Client: The target is antibiotic biosynthesis monooxygenase from Bacillales: MESIVITAILKPKENMADQLLTELNKVLEASRAEAGCLNYVLHQSIEDDTFVLHETWKDKGALESHVASQHYQEYRANTADLVARREVFKLKTV

The starting nanobody, numbered sequentially, is: QVQLVESGGGLVQAGDSLRLSCAASGRTDDVLVSGWFRQALGKEREFVAVIIWSSGDAYYTDSVKGRFTISRDNAKNTVYLQMNSLKPEDTAVYYCAREQFVSSPSGYVDRLRYYWGQGTQVTVSS

Structure prediction before any mutation:
Amino acid sequence: MESIVITAILKPKENMADQLLTELNKVLEASRAEAGCLNYVLHQSIEDDTFVLHETWKDKGALESHVASQHYQEYRANTADLVARREVFKLKTV
Amino acid sequence: QVQLVESGGGLVQAGDSLRLSCAASGRTDDVLVSGWFRQALGKEREFVAVIIWSSGDAYYTDSVKGRFTISRDNAKNTVYLQMNSLKPEDTAVYYCAREQFVSSPSGYVDRLRYYWGQGTQVTVSS
């Protein structure tokens, strides 16, 4: 089974960075506890408020279980109004 | 783009059943999950149910377990919520949600997109 590499880039709305970070830390803790989570790392840009998640999931089933989890679904609902731009890329290693 | 259209809401009495439908149109390939949230007046939107598209495995918030059933029809790109034994506390606007990969215009980078419907009102009288 090939692992799935995800990069998510989240630009918070003006003045929402602290609230967004709070929600990201919650989902980070829960996501790292999932059996199929191989890596789940949160970064913040040194130049602005942009957040970047680097994720590696064991296989497609692990990614599906993550996205179906209550902690993921609540995270998406709770951050919908905090994020100005969200882009998520499924990646391969070149 | 993907459009989600909910239907099946309405006014019912406590103990009744309703079936909600959510049809997806547009670029509907490579679906990961689809689900339902609800928002009661004056409250935050809350998770209700989600289904993994490939397997049909379903997950529910505790307050609806045993009463609600999520299902999907892959051929129709439609997700359903069968709501049995409805209670006044179930009164809310119900929103369909869907998460899928969508190819970029260039075709080289998959993007993971999350879509919401416009909502359908469910009102349960005592």
């Amino acid at each position: 089974m090939e692992s799935i590499v995800i990069t998510a880039i989240l630009k918070p709305k003006e003045n929402m960075a602290d609230q967004l970070l709070t929600e990201l830390n919650k989902v980070l803790e829960a996501s790292r506890a999932e059996a199929g989570c191989l890596n789940y790392v949160l970064h913040q840009s040194i130049e602005d408020d942009t957040f970047v998640l680097h994720e590696t999931w064991k296989d497609k089933g692990a990614l599906e279980s993550h996205v179906a989890s209550q902690h993921y679904q609540e995270y998406r609902a709770n951050t919908a109004d905090l994020v100005a731009r969200r882009e998520v890329f499924k990646l391969k290693t070149v | 783009q993907v459009q989600l259209v909910e239907s099946g809401g309405g006014l019912v009495q406590a103990g009744d059943s309703l079936r909600l439908s959510c049809a997806a149109s547009g670029r509907t390939d490579d679906v990961l999950v689809s689900g339902w949230f609800r928002q009661a007046l004056g409250k935050e939107r809350e998770f209700v149910a989600v289904i993994i598209w490939s397997s049909g495995d379903a997950y529910y918030t505790d307050s609806v377990k045993g009463r609600f059933t999520i299902s999907r029809d892959n051929a129709k790109n439609t997700v359903y919520l069968q709501m049995n034994s409805l209670k006044p506390e179930d009164t809310a606007v119900y929103y369909c949600a869907r998460e899928q990969f969508v190819s970029s215009p260039s075709g080289y980078v998959d993007r993971l997109r999350y879509y919401w419907g416009q909502g359908t009102q469910v009102t349960v009288s005592s």

Consultant: All structures and effects on binding here are a model's predictions, not measurements.

Client: The nanobody's CDR3 residue Y114 hydrogen-bonds to target Q73 and lies against target R76. What happens to binding with Y114F?

Consultant: It is predicted to improve, so this becomes our template. F114 still rests on R76, though the Q73 bond goes, as does a salt bridge from binder D110 to target K90. The ring seems to matter more than its hydroxyl.

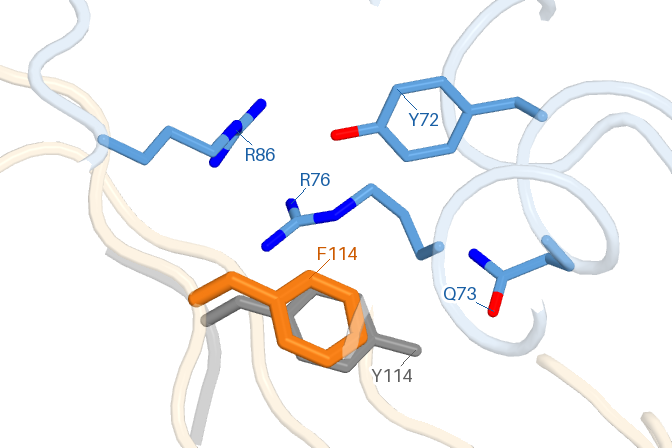
Y114F near target Y72, Q73, R76 and R86, with the old side chain gray, the new one orange and target residues blue. In every panel, a dashed line is a polar contact in that particular model; only those that persist from model to model count as bonds in the text.

Client: Can I order D110S/R113I/F114E without losing binding? In CDR3, D110 touches target K90 and bonds to its backbone, R113 has no lasting partner, and F114 meets target R76.

Consultant: No, predicted binding drops. S110 keeps the K90 contacts, I113 stays unengaged, and E114 forms salt bridges with target R76 and R86. Charge pairing may not replace a ring, though any of the changes could be responsible.

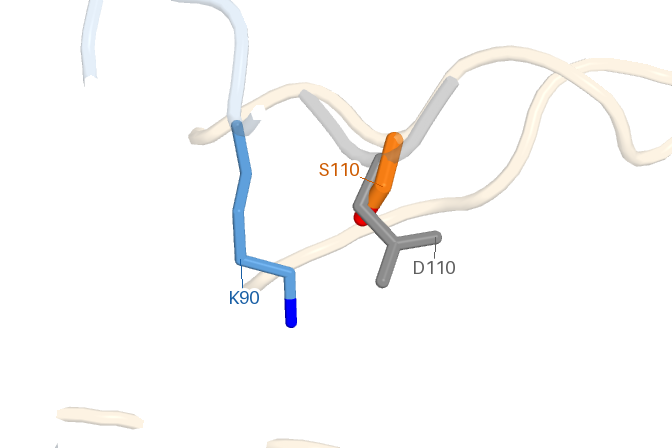
D110S beside target K90.

Client: Is F101I/V109S/R113E neutral? These are all in CDR3, where F101 touches target L63 and K90, V109 touches target F89, and R113 is free.

Consultant: No, it is predicted to help, and becomes the template. I101 keeps only K90, S109 grazes F89, and E113 remains free, while binder L112 reaches target I6. Smaller side chains may let the loop settle, but the contacts offer no clear explanation.

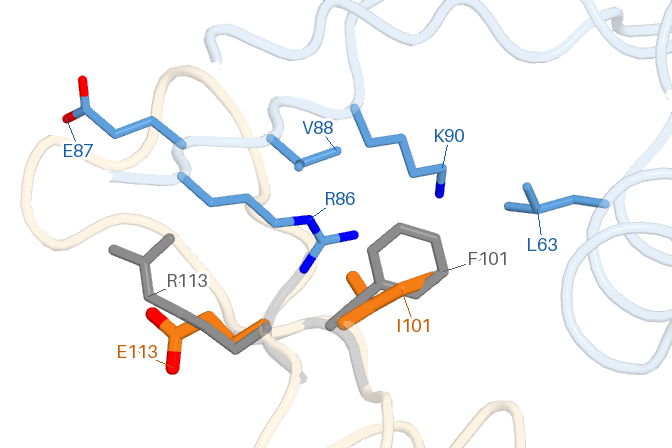
F101I and R113E, with target L63, R86, E87, V88 and K90.

Client: Is V33M/I52V/I101V an upgrade? V33 in CDR1 meets target V67 and A68, I52 in CDR2 meets target E64 and A68, and I101 meets target K90.

Consultant: No, it is a large predicted downgrade. M33 and V52 both lose A68, while V101 retains K90. Poorer coverage of the helix around A68 is a plausible cause.

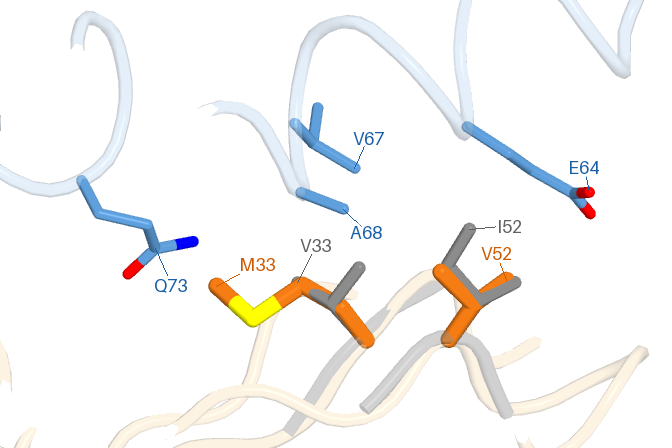
V33M and I52V near target E64, V67, A68 and Q73.

Client: Could you check whether I101R, replacing that contact with target K90, gives the target a stronger partner?

Consultant: A much weaker one, by prediction. R101 finds no stable partner and the nanobody shifts, breaking the salt bridge from binder D30 to target K60. A positive charge is probably unwelcome beside lysine.

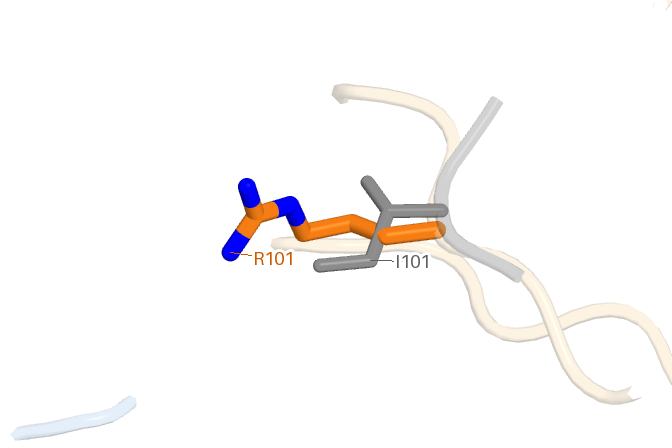
I101R, with the old binder overlaid on the new pose and no target residue close enough to draw.

Client: What happens with I101F/S109V/R111E? I101 touches target K90, S109 skims target F89, and R111, also in CDR3, lies on F89 and pairs with target E87.

Consultant: Predicted binding gets much weaker, and the pose moves. F101 meets target V88, V109 meets E87 and F89, and E111 touches target R85 but sits near the like-charged E87. I suspect that repulsion, since the other changes restore residues tolerated earlier.

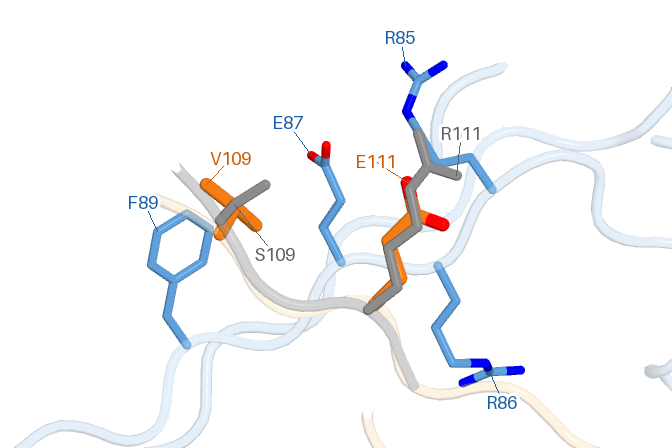
R111E and S109V near target R85, R86, E87 and F89, with the old binder overlaid on the new pose.

Client: Can I safely order I52R/Y59T/L112V? In CDR2, I52 touches target E64 and A68, and Y59 touches A68. L112 in CDR3 meets target I6 and V88, bonding to the latter's backbone.

Consultant: Yes, predicted binding improves, making this the template. R52 forms a salt bridge with E64 and hydrogen-bonds to target S65 and the G61 backbone. T59 only brushes A68 and target Q70, and V112 keeps V88 but loses I6. Arginine's polar network may drive the gain, though it isn't tried alone.

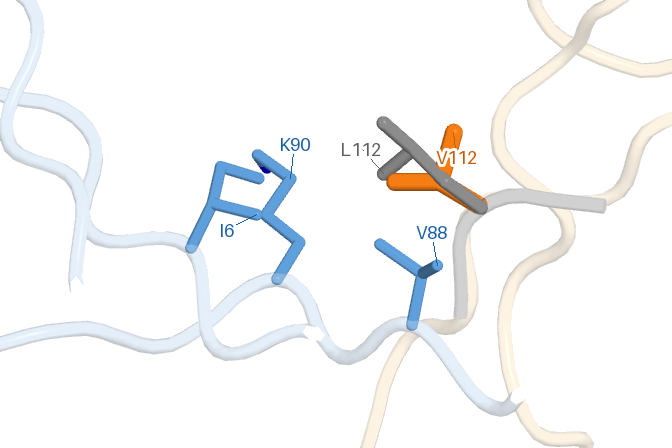
L112V beside target I6, V88 and K90.

Client: Is F114Q, replacing the ring against target R76, neutral?

Consultant: No, it is predicted to be detrimental. Q114 touches target R76 and R86 and hydrogen-bonds to target Y72. Those additions apparently cannot replace a flat aromatic face against arginine.

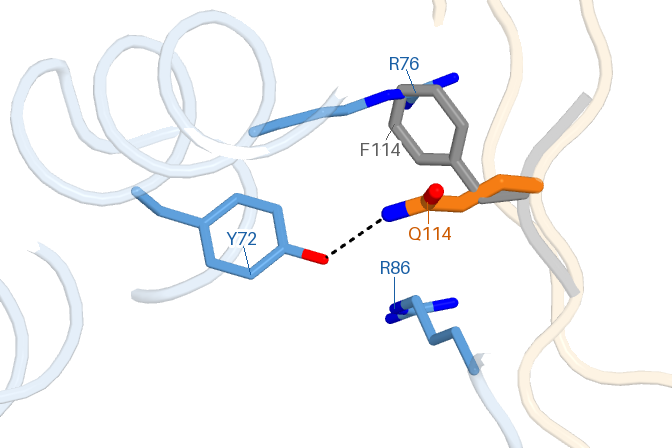
F114Q among target Y72, R76 and R86.

Client: E99 in CDR3 touches and hydrogen-bonds to target Y72, and pairs with target R86. Is E99W an upgrade?

Consultant: No, the model makes it a steep downgrade. W99 still bonds to Y72 and spreads over target V67, Q73 and R76, but the salt bridge is gone. This arginine-lined site probably prefers charge to bulk.

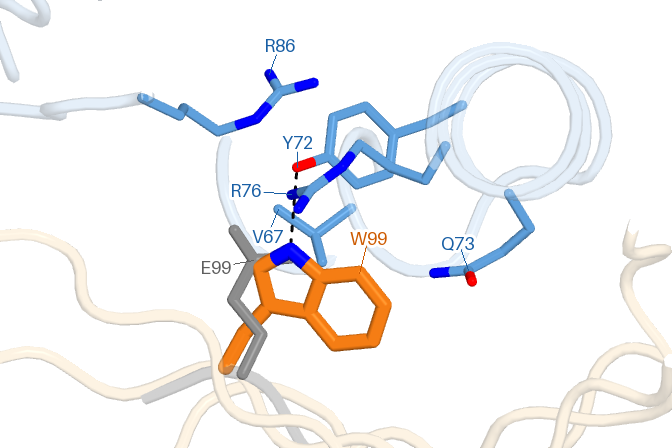
E99W with target V67, Y72, Q73, R76 and R86.

Client: Does R52I/V112L/F114M make a stronger partner? Currently R52 bonds to target G61, E64 and S65, V112 holds target V88, and F114 covers target R76.

Consultant: No, a weaker one is predicted. I52 merely rests on E64 and target A68, L112 regains target I6, and M114 stays on R76. Losing the arginine's bonds, the aromatic ring or both could explain it.

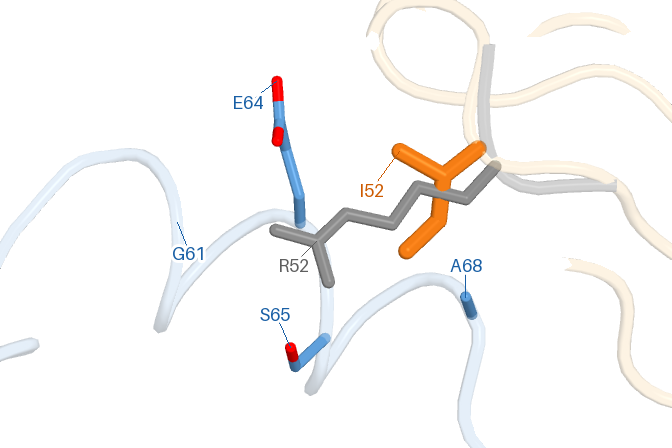
R52I near target G61, E64, S65 and A68.

Client: In this template, D110 holds target K90 through side-chain contact, a salt bridge and a backbone bond. What happens with D110N?

Consultant: Predicted binding falls sharply. N110 keeps only the backbone bond. Asparagine is nearly the same shape as aspartate, so the missing charge is the likely cause.

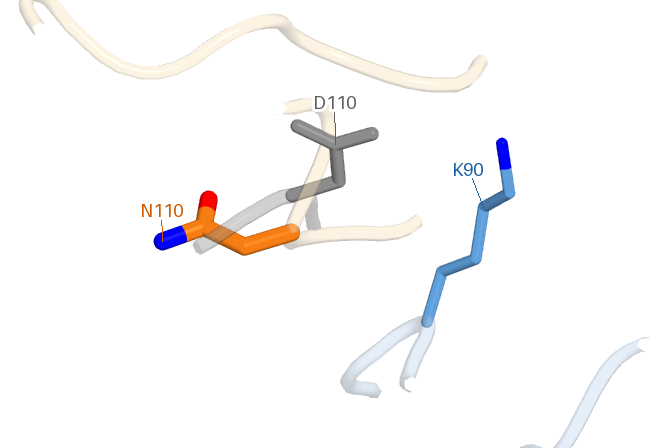
D110N beside target K90.

Client: Can I order E99R, replacing the partner of target Y72 and R86, without losing binding?

Consultant: No, a severe drop is expected, and the model cannot place the nanobody reliably. Arginine here would face target R76 and R86, which presumably repel it.

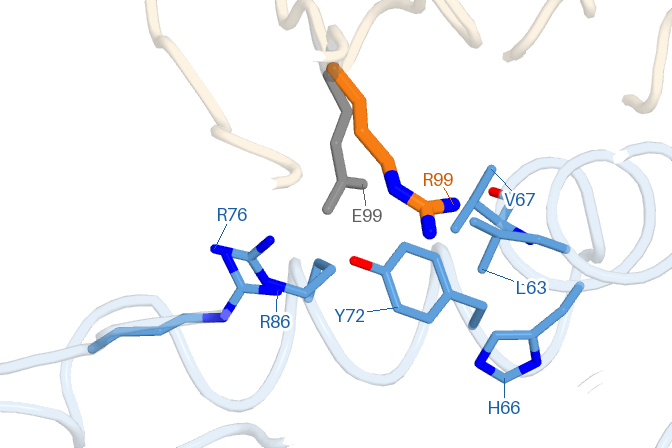
E99R overlaid on the template's pose, near target V67, Y72, R76 and R86.

Client: Is V33I/T59L/F114Q neutral? V33 sits on target V67 and A68, T59 grazes target A68 and Q70, and F114 meets target R76.

Consultant: No, it is predicted to be very harmful. I33 keeps its partners, L59 meets target S69 and Q70, and Q114 hydrogen-bonds to R76. Binder framework residues F37 and F47 lose target A77 and Q70, respectively. F114Q already hurts alone, and the larger side chains may further disturb the fit.

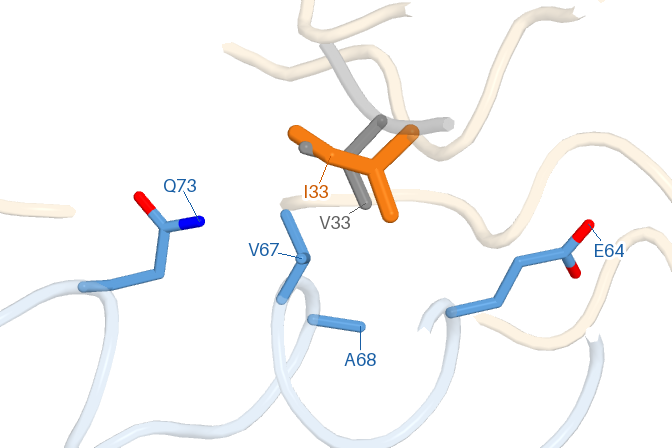
V33I near target E64, V67, A68 and Q73.

Client: Is D30Y/L32F/F114Q an upgrade? In CDR1, D30 pairs with target K60 and L32 touches target V67, while F114 again covers target R76.

Consultant: No, it is a major predicted downgrade, with no trustworthy placement to read contacts from. Removing the acid facing K60 and enlarging L32 may compound the cost of F114Q.

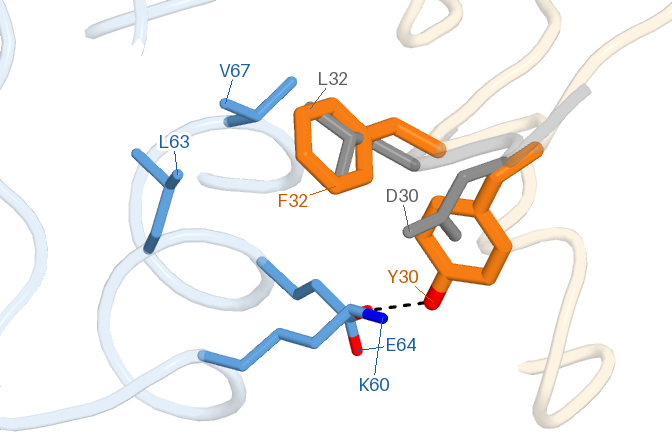
L32F and D30Y near target K60, L63, E64 and V67.

Client: Would D30F/R52Y/I101P make a stronger partner? It replaces the salt bridges to target K60 and E64, and the contact with target K90.

Consultant: A far weaker one is predicted, and its position on the target is uncertain. Neither ring can form a salt bridge, and proline could distort CDR3, but I cannot separate those effects.

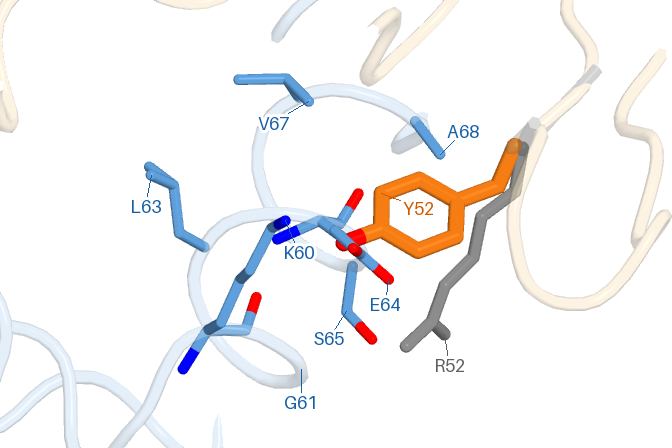
R52Y overlaid on the template's pose, near target K60, G61, E64, S65 and A68.

Client: What happens with R52P alone, at the residue bonding to target G61, E64 and S65?

Consultant: Modelled binding gets much weaker. P52 touches E64 and target A68 but makes none of those bonds. That supports a role for arginine, although proline may also strain CDR2.

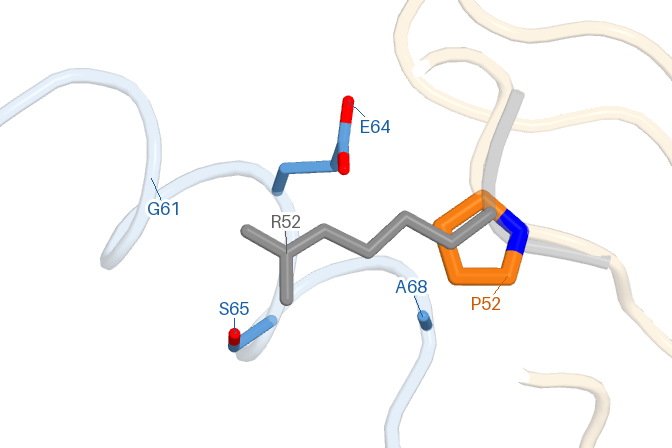
R52P with target G61, E64, S65 and A68.

Client: Can I order R111V/V112I/F114W without losing binding? R111 engages target E87 and F89, V112 holds target V88, and F114 meets target R76.

Consultant: Yes, predicted binding holds about steady, and the template stays. V111 keeps F89 but loses the salt bridge. I112 keeps V88 and adds target K90 and a backbone hydrogen bond to target R86. W114 lies against target Y72, Y75, R76 and R86, hydrogen-bonding to Y72. The broader contact may offset the lost charge pair.

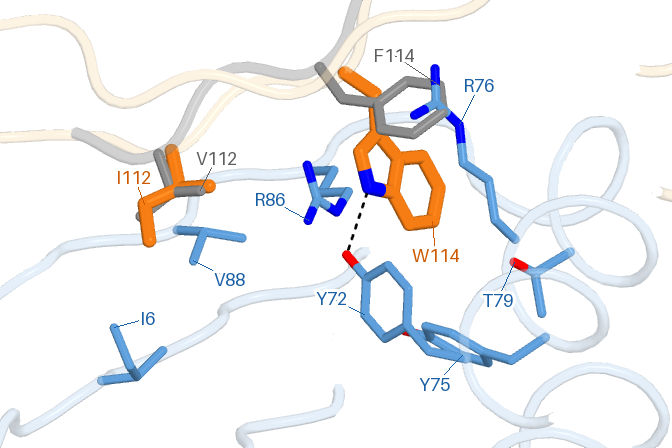
V112I and F114W near target Y72, Y75, R76, R86 and V88.

Client: V50 in CDR2 touches target A68 and Q73. Is V50I neutral?

Consultant: No, it is predicted to hurt. I50 has the same partners, so the contacts don't explain it. Perhaps there is no room for the extra carbon.

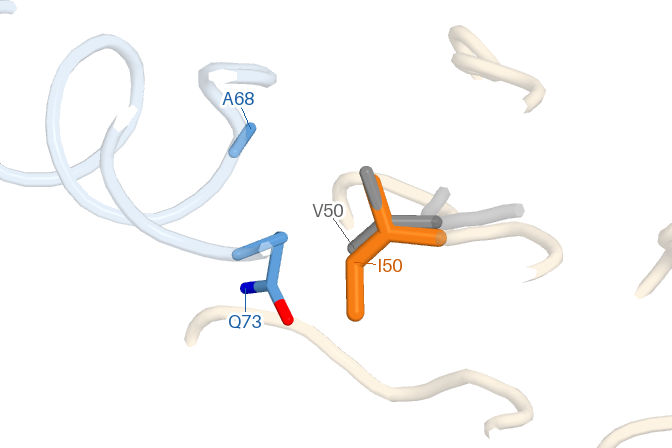
V50I beside target A68 and Q73.

Client: V112 rests on target V88, and their backbones are hydrogen-bonded. Is V112E an upgrade?

Consultant: No, it is a big predicted downgrade. E112 still touches V88 and forms salt bridges with target R76 and R86, but the pose shifts and its backbone bond to V88 breaks. The arginines may draw the acid away, pulling CDR3 out of register with the target strand.

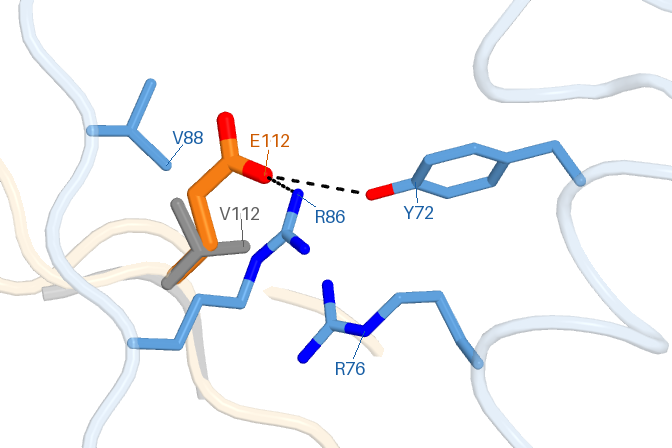
V112E near target Y72, R76, R86 and V88, with the old binder overlaid on the new pose.

Client: Which design comes out best overall?

Consultant: The template carrying I52R/Y59T/F101I/V109S/L112V/R113E/Y114F, with a confidently modelled interface and far better predicted binding than the start. Its sequence is: QVQLVESGGGLVQAGDSLRLSCAASGRTDDVLVSGWFRQALGKEREFVAVIRWSSGDATYTDSVKGRFTISRDNAKNTVYLQMNSLKPEDTAVYYCAREQIVSSPSGYSDRVEFYWGQGTQVTVSS

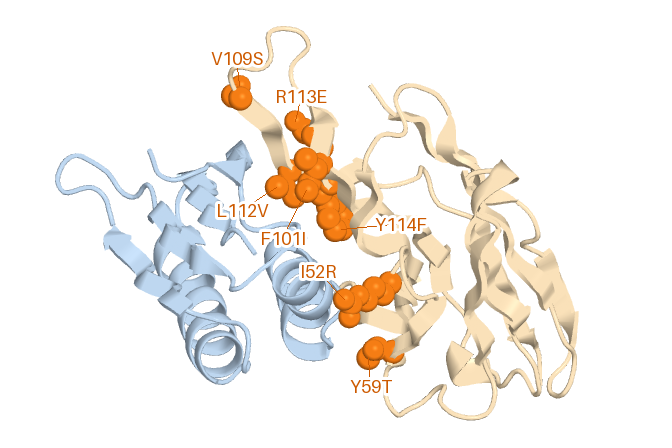
The final complex, with the target pale blue, the binder pale orange and side chains differing from the start as orange spheres.

Client: So what does this target want from a binder?

Consultant: The predictions favor matched charges around a snug nonpolar contact. Along the target's helices, that means binder R52 facing E64, compact valines at binder 33 and 50 over A68, and framework F37 and F47 around Q73. Binder D30 pairs with target K60, though it is never changed alone.

In CDR3, they favor acids at 99 and 110, facing target R86 and K90, and an aromatic at 114 against target R76, with phenylalanine preferred to tyrosine. Position 112 suits an aliphatic residue that preserves the backbone bond to target V88, and isoleucine at 101 works beside target K90. Binder R111 pairs with target E87, but appears replaceable when its neighbors change too.

They disfavor arginine at binder 99 or 101, acid at 112 and probably 111, proline at 52, extra bulk at 50, and removing the charge at 99 or 110. New contacts alone are a poor guide, since several variants gain salt bridges yet lose predicted binding.